Side-chain replacements in a minibinder against Pal

The target was the peptidoglycan-associated lipoprotein Pal from Gammaproteobacteria.

Target sequence: MIYFDFDQSTIRAEFREVLNGHAAYLAQNPGARIVLEGHADERGTREYNMALGERRGNSVSRYLVVQGVSVDAIEVVSFGEERPVNEGHDEASWSENRRVEIRYVTYQ

Starting binder sequence: DSERAELEAIQEILSAIFKILSVPSREARREMLAAERRAKRRGTSSAEVVRLRRARRSLRDRKEVLADLIELVEKRIRQ

In silico complex, binder last:
Amino acid sequence: MIYFDFDQSTIRAEFREVLNGHAAYLAQNPGARIVLEGHADERGTREYNMALGERRGNSVSRYLVVQGVSVDAIEVVSFGEERPVNEGHDEASWSENRRVEIRYVTYQ
Amino acid sequence: DSERAELEAIQEILSAIFKILSVPSREARREMLAAERRAKRRGTSSAEVVRLRRARRSLRDRKEVLADLIELVEKRIRQ
């Protein structure tokens, strides 16, 4: 998972190595496809958080494309605030929800 | 005030359009992947695949713009 600061869609430097690993794998496996699932914590409107989740996924997508991944291998989906991993109402809970999940998919 | 109410109405419209695009975006991706599988079975490149990739990229680009606009409107509302 890739985590974000409050109200930010900027990729923190600590996740660049993880993303570079995914980029290398995708470049070596041209049939591989991923879905980037964007999430936000509960603060703000549901509409705003749907867009924020999309922007977080787009930021990860753009990073991977810069690293050589085909845009056709990547799909971005936002769940906004609708799928929290932690339903608490404090920073510890919110920090876990500000995330992009990377899901590998196979189509036959 | 009047400006805030207008901005909230604009955001509601943009968000509705953004949600509406989710269905055709998923469908375009499914069609693209299905065309890729057909081309792989034939062992050839396909104009159908190229066309479907372009169509899917177009929908993705529109969703990206809408997401950015919704953010800009929200930031203005919060001022």

Every structure, and every judgment of whether a change strengthened or weakened binding, was computed rather than measured.

Variant 1. R53P put proline in place of an arginine in helix 2 of the starting binder, the first parent, which had no reliable placement on Pal and hence no assignable contacts. As a result of R53P, predicted affinity was lost. The variant could not be placed either, so contacts offered no explanation, although proline generally disrupts helices.

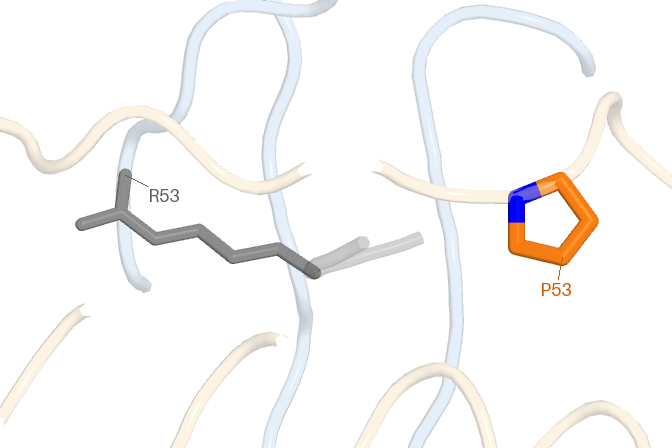
R53P, with the old side chain gray and the new one orange; target residues, blue in close-ups, are too distant to appear here. In every panel, a dashed line is a polar contact in that particular model; the text counts only contacts that most of the models share.

Variant 2. A67L enlarged an alanine in helix 2 whose partners were likewise unknown. On this prediction, the replacement would make binding stronger, and the variant became the parent. The binder now had a defined position, with L67 resting against target A51, E54 and R55 and making a backbone hydrogen bond to R55. Leucine probably supplied nonpolar surface to cover the target's alanine and the hydrocarbon stems of its charged neighbours.

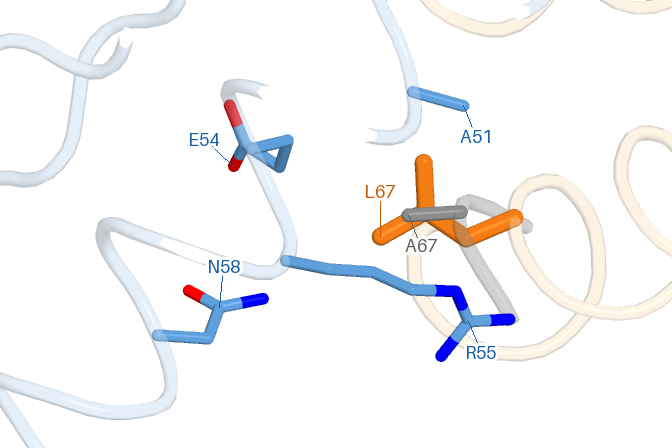
A67L beside target A51, E54, R55 and N58.

Variant 3. E36I removed a helix 1 negative charge near the similarly charged target D72, while E74D shortened a helix 2 glutamate lying against target Y48. Following these replacements, the binder was expected to hold Pal far less tightly than the parent did. No dependable complex emerged. Aspartate may have been too short to reach Y48, but its effect could not be separated from that of the isoleucine.

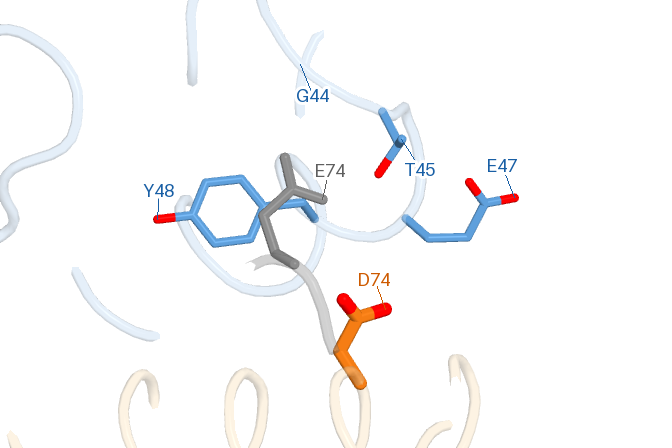
E74D with target G44, T45, E47 and Y48.

Variant 4. L33Y replaced a helix 1 leucine that only grazed target R33 and D72, and E74D again shortened the residue against target Y48. As a result of the pair, computed affinity fell, and the binder's position became uncertain. A second loss involving E74D cast suspicion on the shorter acid, although the bulky tyrosine could also have been responsible.

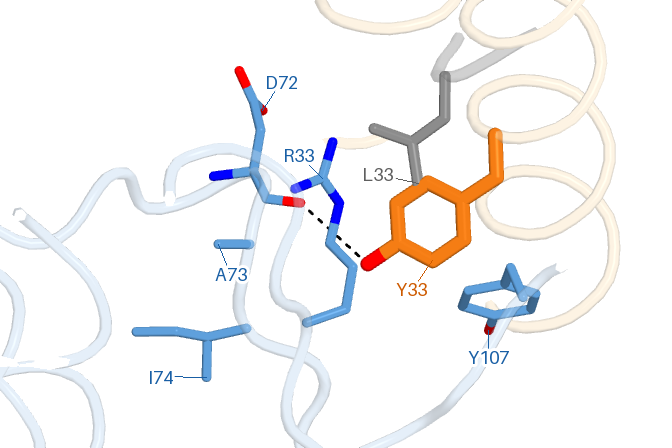
L33Y near target R33, D72, A73, I74 and Y107.

Variant 5. L67Y put an aromatic ring where leucine met target A51, E54 and R55. On this prediction, L67Y would make binding much weaker. The model no longer settled on a bound arrangement. Since this replacement came alone, it suggested a size limit: the space against the target helix accepted leucine but was probably too tight for a rigid ring.

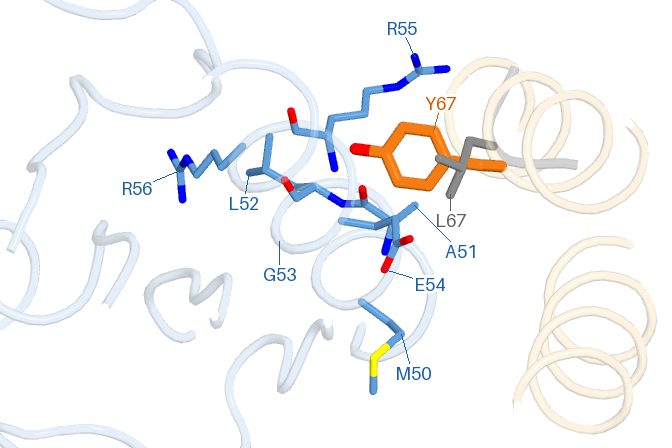
L67Y against the target helix around A51, E54 and R55.

Variant 6. Q11N shortened a helix 1 glutamine that hydrogen-bonded to target T45 and touched E47. E71L replaced a helix 2 glutamate that lay against target Y48 and formed a salt bridge with R55. Following both changes, the binder was predicted to bind much less tightly. It lacked a trustworthy placement, perhaps because asparagine had less reach, or because leucine could not pair with a positive charge.

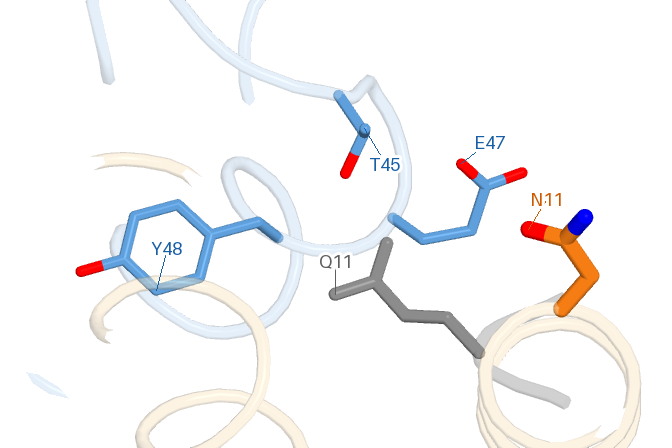
Q11N beside target T45, E47 and Y48.

Variant 7. L33M changed the leucine that brushed target R33 and D72, and I70V trimmed a helix 2 isoleucine seated on target Y48 and A51. As a result, modelled affinity dropped sharply, and no reliable contacts could be read. Even chemically conservative replacements could be costly. The smaller valine may have left a gap, though the flexible methionine was not ruled out.

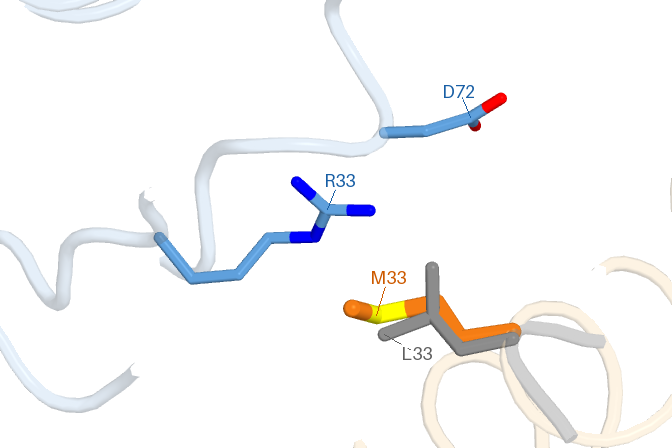
L33M near target R33 and D72.

Variant 8. R56D reversed the charge of a helix 2 arginine that formed a salt bridge with target D72 and a hydrogen bond to the backbone of target I74. On this prediction, the reversal would weaken binding. The complex became poorly defined. Aspartate could not donate that hydrogen bond and would probably be repelled by D72.

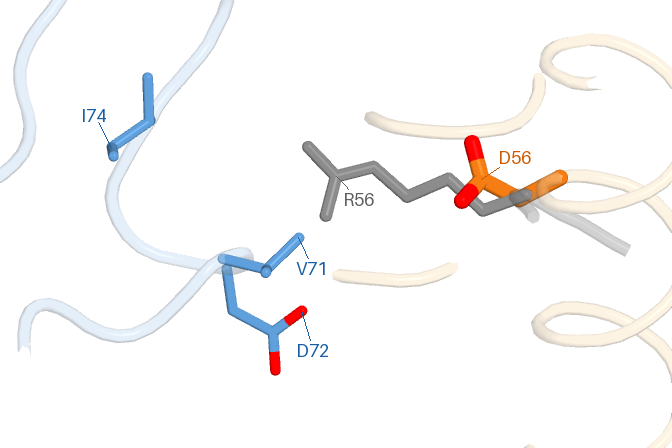
R56D with target V71, D72 and I74.

Variant 9. Q11L removed the amide that bonded to target T45 beside E47, and R56W exchanged the arginine engaging target D72 and I74 for tryptophan. Following these replacements, a far looser hold on Pal was expected. The binder found no convincing position. Disturbing polar contacts on both helices was a plausible cause, but neither change could be blamed individually.

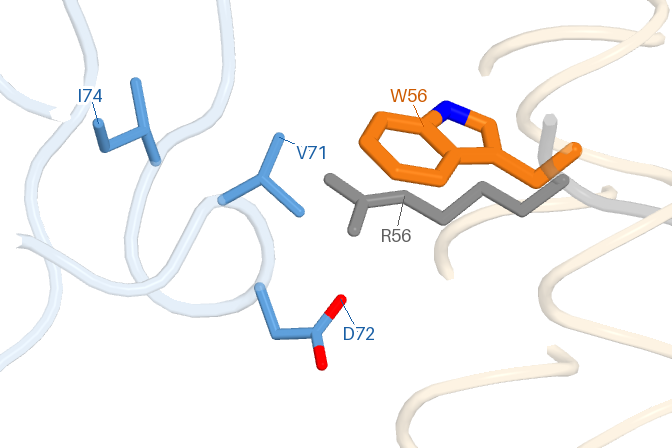
R56W near target V71, D72 and I74.

Variant 10. E36D shortened the acid near target D72, and L67T placed a smaller, polar residue where leucine touched target A51, E54 and R55. As a result, predicted affinity was gained, and both replacements passed into the new parent. T67 still met A51 and E54 and kept the backbone hydrogen bond to R55, while D36 had no consistent partner. Elsewhere, binder F18 reached target M50 and binder R37 reached target Y107. Reduced repulsion, a closer fit of helix 1, or both may have helped.

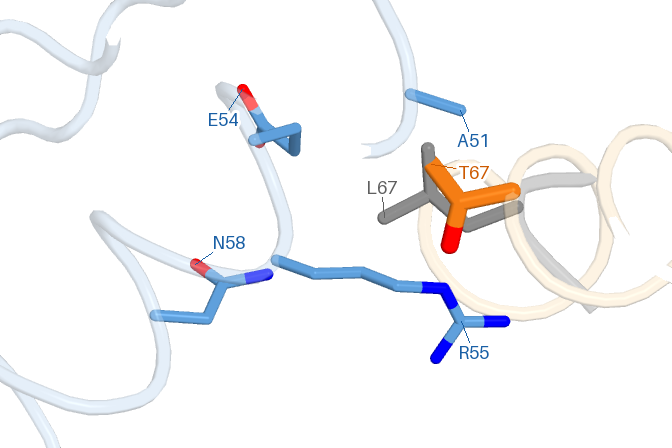
L67T beside target A51, E54, R55 and N58.

Variant 11. F18I removed the helix 1 ring lying on target M50 and E54. E74Y replaced the glutamate that touched target Y48 and, in this parent, hydrogen-bonded to T45. On this prediction, the pair would make binding far weaker. No clear binding mode remained. Isoleucine may have covered M50 poorly, or tyrosine may have been too bulky beside Y48.

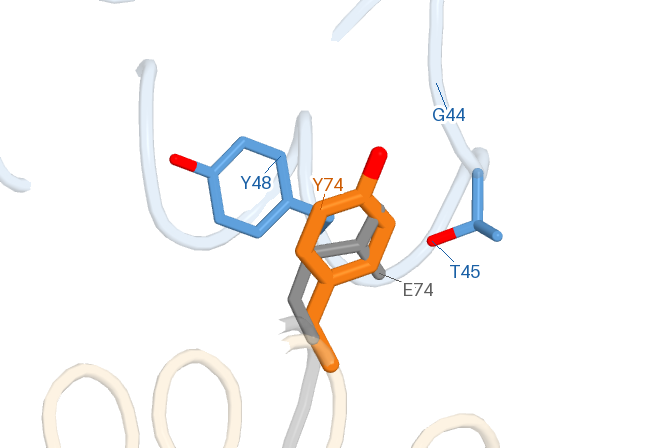
E74Y with target G44, T45 and Y48.

Variant 12. R37A cut back a helix 1 arginine that leaned on target Y107 near the positive target R33. R56W replaced the arginine bonded to target D72 and the backbone of target V71 and I74. Following these changes, the binder was predicted to bind much less tightly, and its placement was unresolved. Any relief of repulsion near R33 was apparently outweighed, perhaps by the loss of either arginine's contacts.

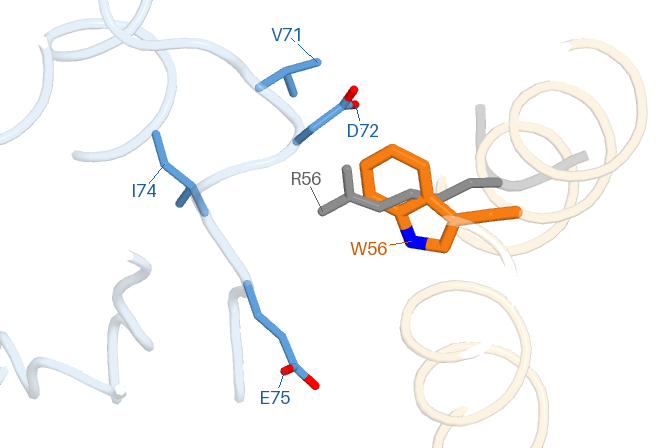
R56W among target V71, D72, I74 and E75.

Variant 13. R29F replaced a helix 1 arginine that paired with target E75 and bonded to the backbone of D72 and A73, but sat near the positive target R33. E71V removed the glutamate contacting target Y48 and R55. As a result, computed affinity rose greatly, and this variant became the parent. F29 lay across target A73, I74 and E75, and binder V71 rested on R55. Binder S25 gained a hydrogen bond to target E75, binder R26 touched target V77, and binder D36 formed a salt bridge with target R33. Meanwhile, binder R56 let go of target V71 and D72, and binder E74 of target T45. Nonpolar packing and a better charge balance around R33 plausibly outweighed the lost polar bonds, though the credit belonged to the pair.

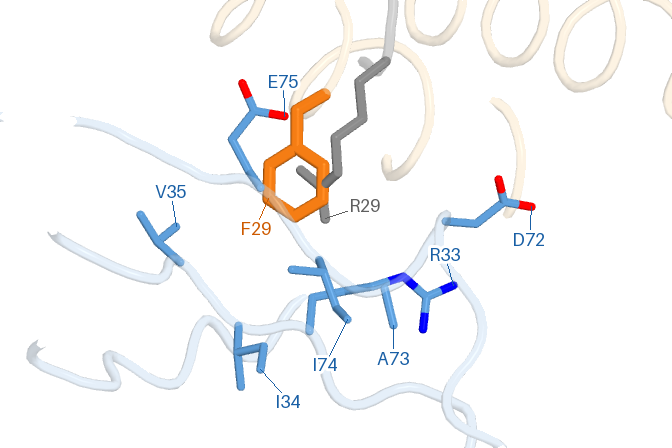
R29F with target R33, D72, A73, I74 and E75.

Variant 14. Q11L replaced the glutamine contacting target T45 and E47, and A34R enlarged a helix 1 alanine against target Y107. On this prediction, binding would be much weaker. L11 touched E47 without bonding to T45, and R34 scarcely reached Y107. Binder E12 and K19 lost contact with target E47 and M50, respectively, although binder V71 gained target Y48 and binder E74 regained T45. The pattern suggested that helix 1 had loosened.

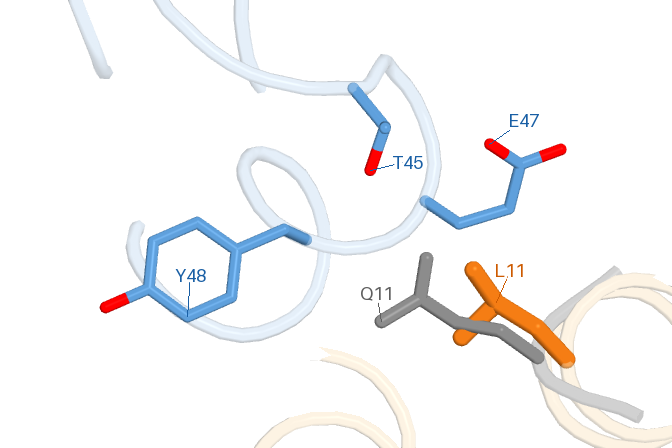
Q11L beside target T45, E47 and Y48.

Variant 15. E74R reversed the charge of the glutamate on target Y48. Following this single replacement, the binder was expected to bind far less tightly. R74 still touched Y48, and binder R56 regained its bond to the backbone of target V71, but binder R78 lost its salt bridge with target D7. A new positive charge one helical turn away may have pushed R78 out of position.

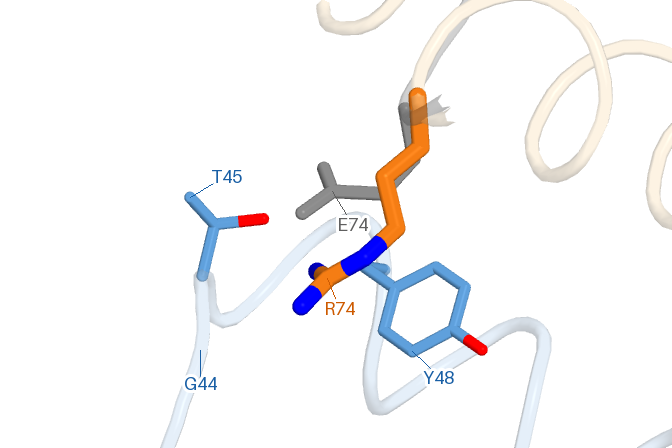
E74R with target G44, T45 and Y48.

Variant 16. F18L replaced the ring on target M50 and E54, and R26L replaced a helix 1 arginine lying along target E75 and V77. As a result, much predicted affinity was lost, along with any well-defined complex. This echoed the F18I variant and hinted that position 18 needed a broad aromatic face, although neither variant changed it alone.

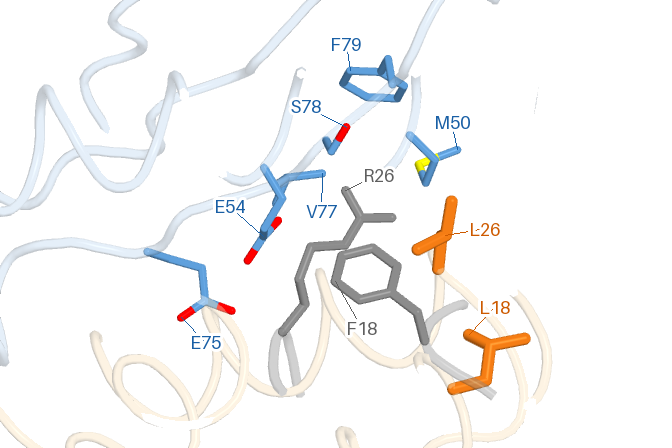
R26L and F18L with target M50, E54, E75 and V77.

Variant 17. A34I enlarged the alanine on target Y107, and T67W enlarged the threonine on target A51 and E54. On this prediction, the two would weaken binding greatly. Binder I34 touched target Q108 instead, W67 met A51 and R55, and binder V71 lost its contact with R55. Binder F29 and R30 gained Y107 and binder R26 gained a backbone hydrogen bond to target E75, evidently without compensating. As with tyrosine, crowding at position 67 was a likely cause, though A34I may have contributed.

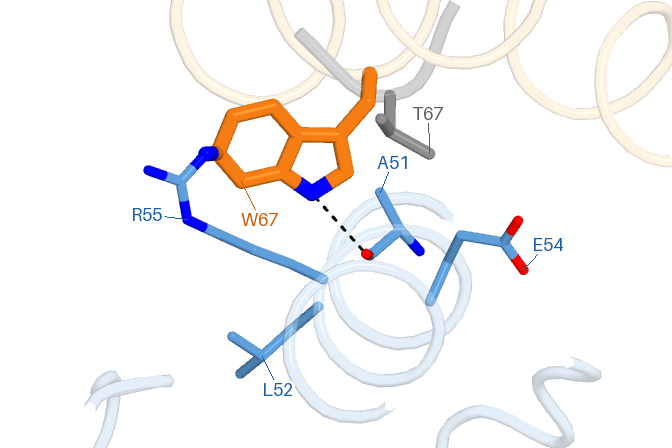
T67W beside target A51, L52, E54 and R55.

Variant 18. L33N put an amide where leucine touched target R33 and Y107. R56W replaced the arginine that now paired with target E75 and bonded to the backbone of target I74. Following these replacements, the binder was predicted to bind more tightly, and it became the parent. N33 kept the leucine's contacts and added a hydrogen bond to target R33, while W56 lay on target D72 and hydrogen-bonded to E75. Binder R26, F29 and R30 made the same gains as in variant 17, so those alone did not explain the improvement. R56W had earlier appeared in two large losses, which suggested that the accompanying replacement or the changed parent mattered.

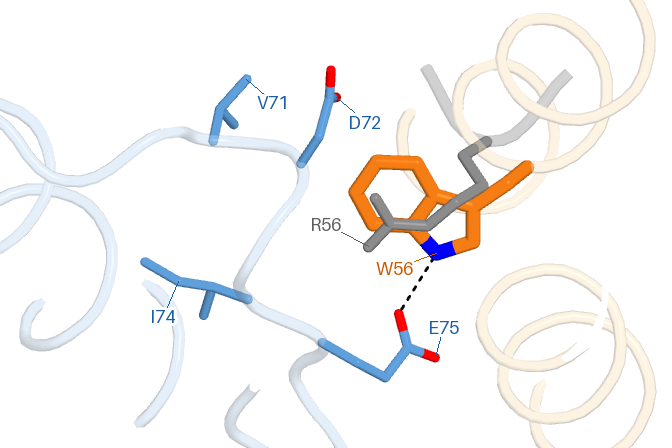
R56W beside target V71, D72, I74 and E75.

Variant 19. R78A truncated a helix 2 arginine that formed a salt bridge with target D7 and rested on Y48. As a result of R78A, modelled affinity declined. Alanine made no lasting contact with Pal. The arginine's reach and charge therefore seemed useful, consistent with variant 15, where the same salt bridge disappeared.

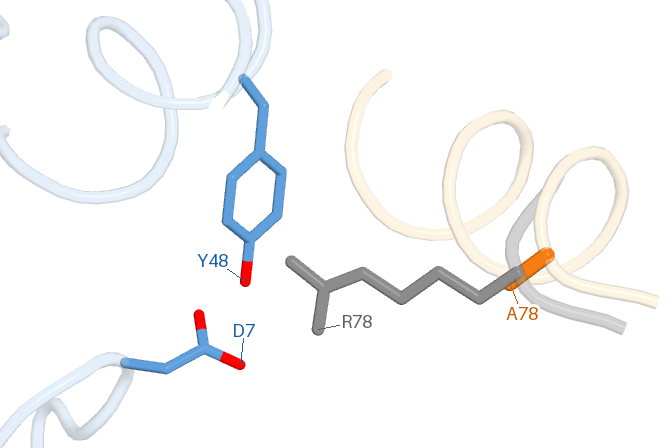
R78A with target D7 and Y48.

The best design overall was variant 18, predicted to bind far more strongly than the start, with a confidently modelled interface. It carried R29F, L33N, E36D, R56W, A67T and E71V.

Final binder sequence: DSERAELEAIQEILSAIFKILSVPSREAFREMNAADRRAKRRGTSSAEVVRLRRAWRSLRDRKEVLTDLIVLVEKRIRQ

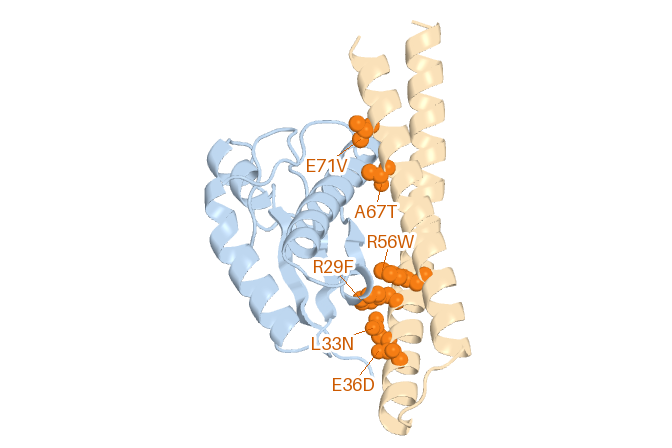
The whole final complex, with the target pale blue, the binder pale orange and the side chains that differ from the start as orange spheres.

The predictions favored a binder that covered two areas of Pal. Along the target helix from E47 to R55, they favored an aromatic F18 over target M50 and E54, a modestly sized threonine or leucine at position 67, and nonpolar I70 and V71 against target A51 and R55. Binder Q11 beside target E47, E74 on target Y48 and the long, positive R78 reaching target D7 secured one end of that area.

Around target R33, D72 to E75 and Y107, the predictions favored aromatic residues at binder positions 29 and 56, with a hydrogen-bonding amide at 33 and a short acid at 36 facing the target's arginine. Many of these preferences came from paired replacements, so they were best supported as combinations. The clearest things to avoid were a large ring at binder position 67, a positive charge at 74, an acid at 56, proline at 53 and removal of the arginine at 78. Less certainly, the predictions also disfavored enlarging A34, shortening I70 or E74, and replacing Q11 or F18.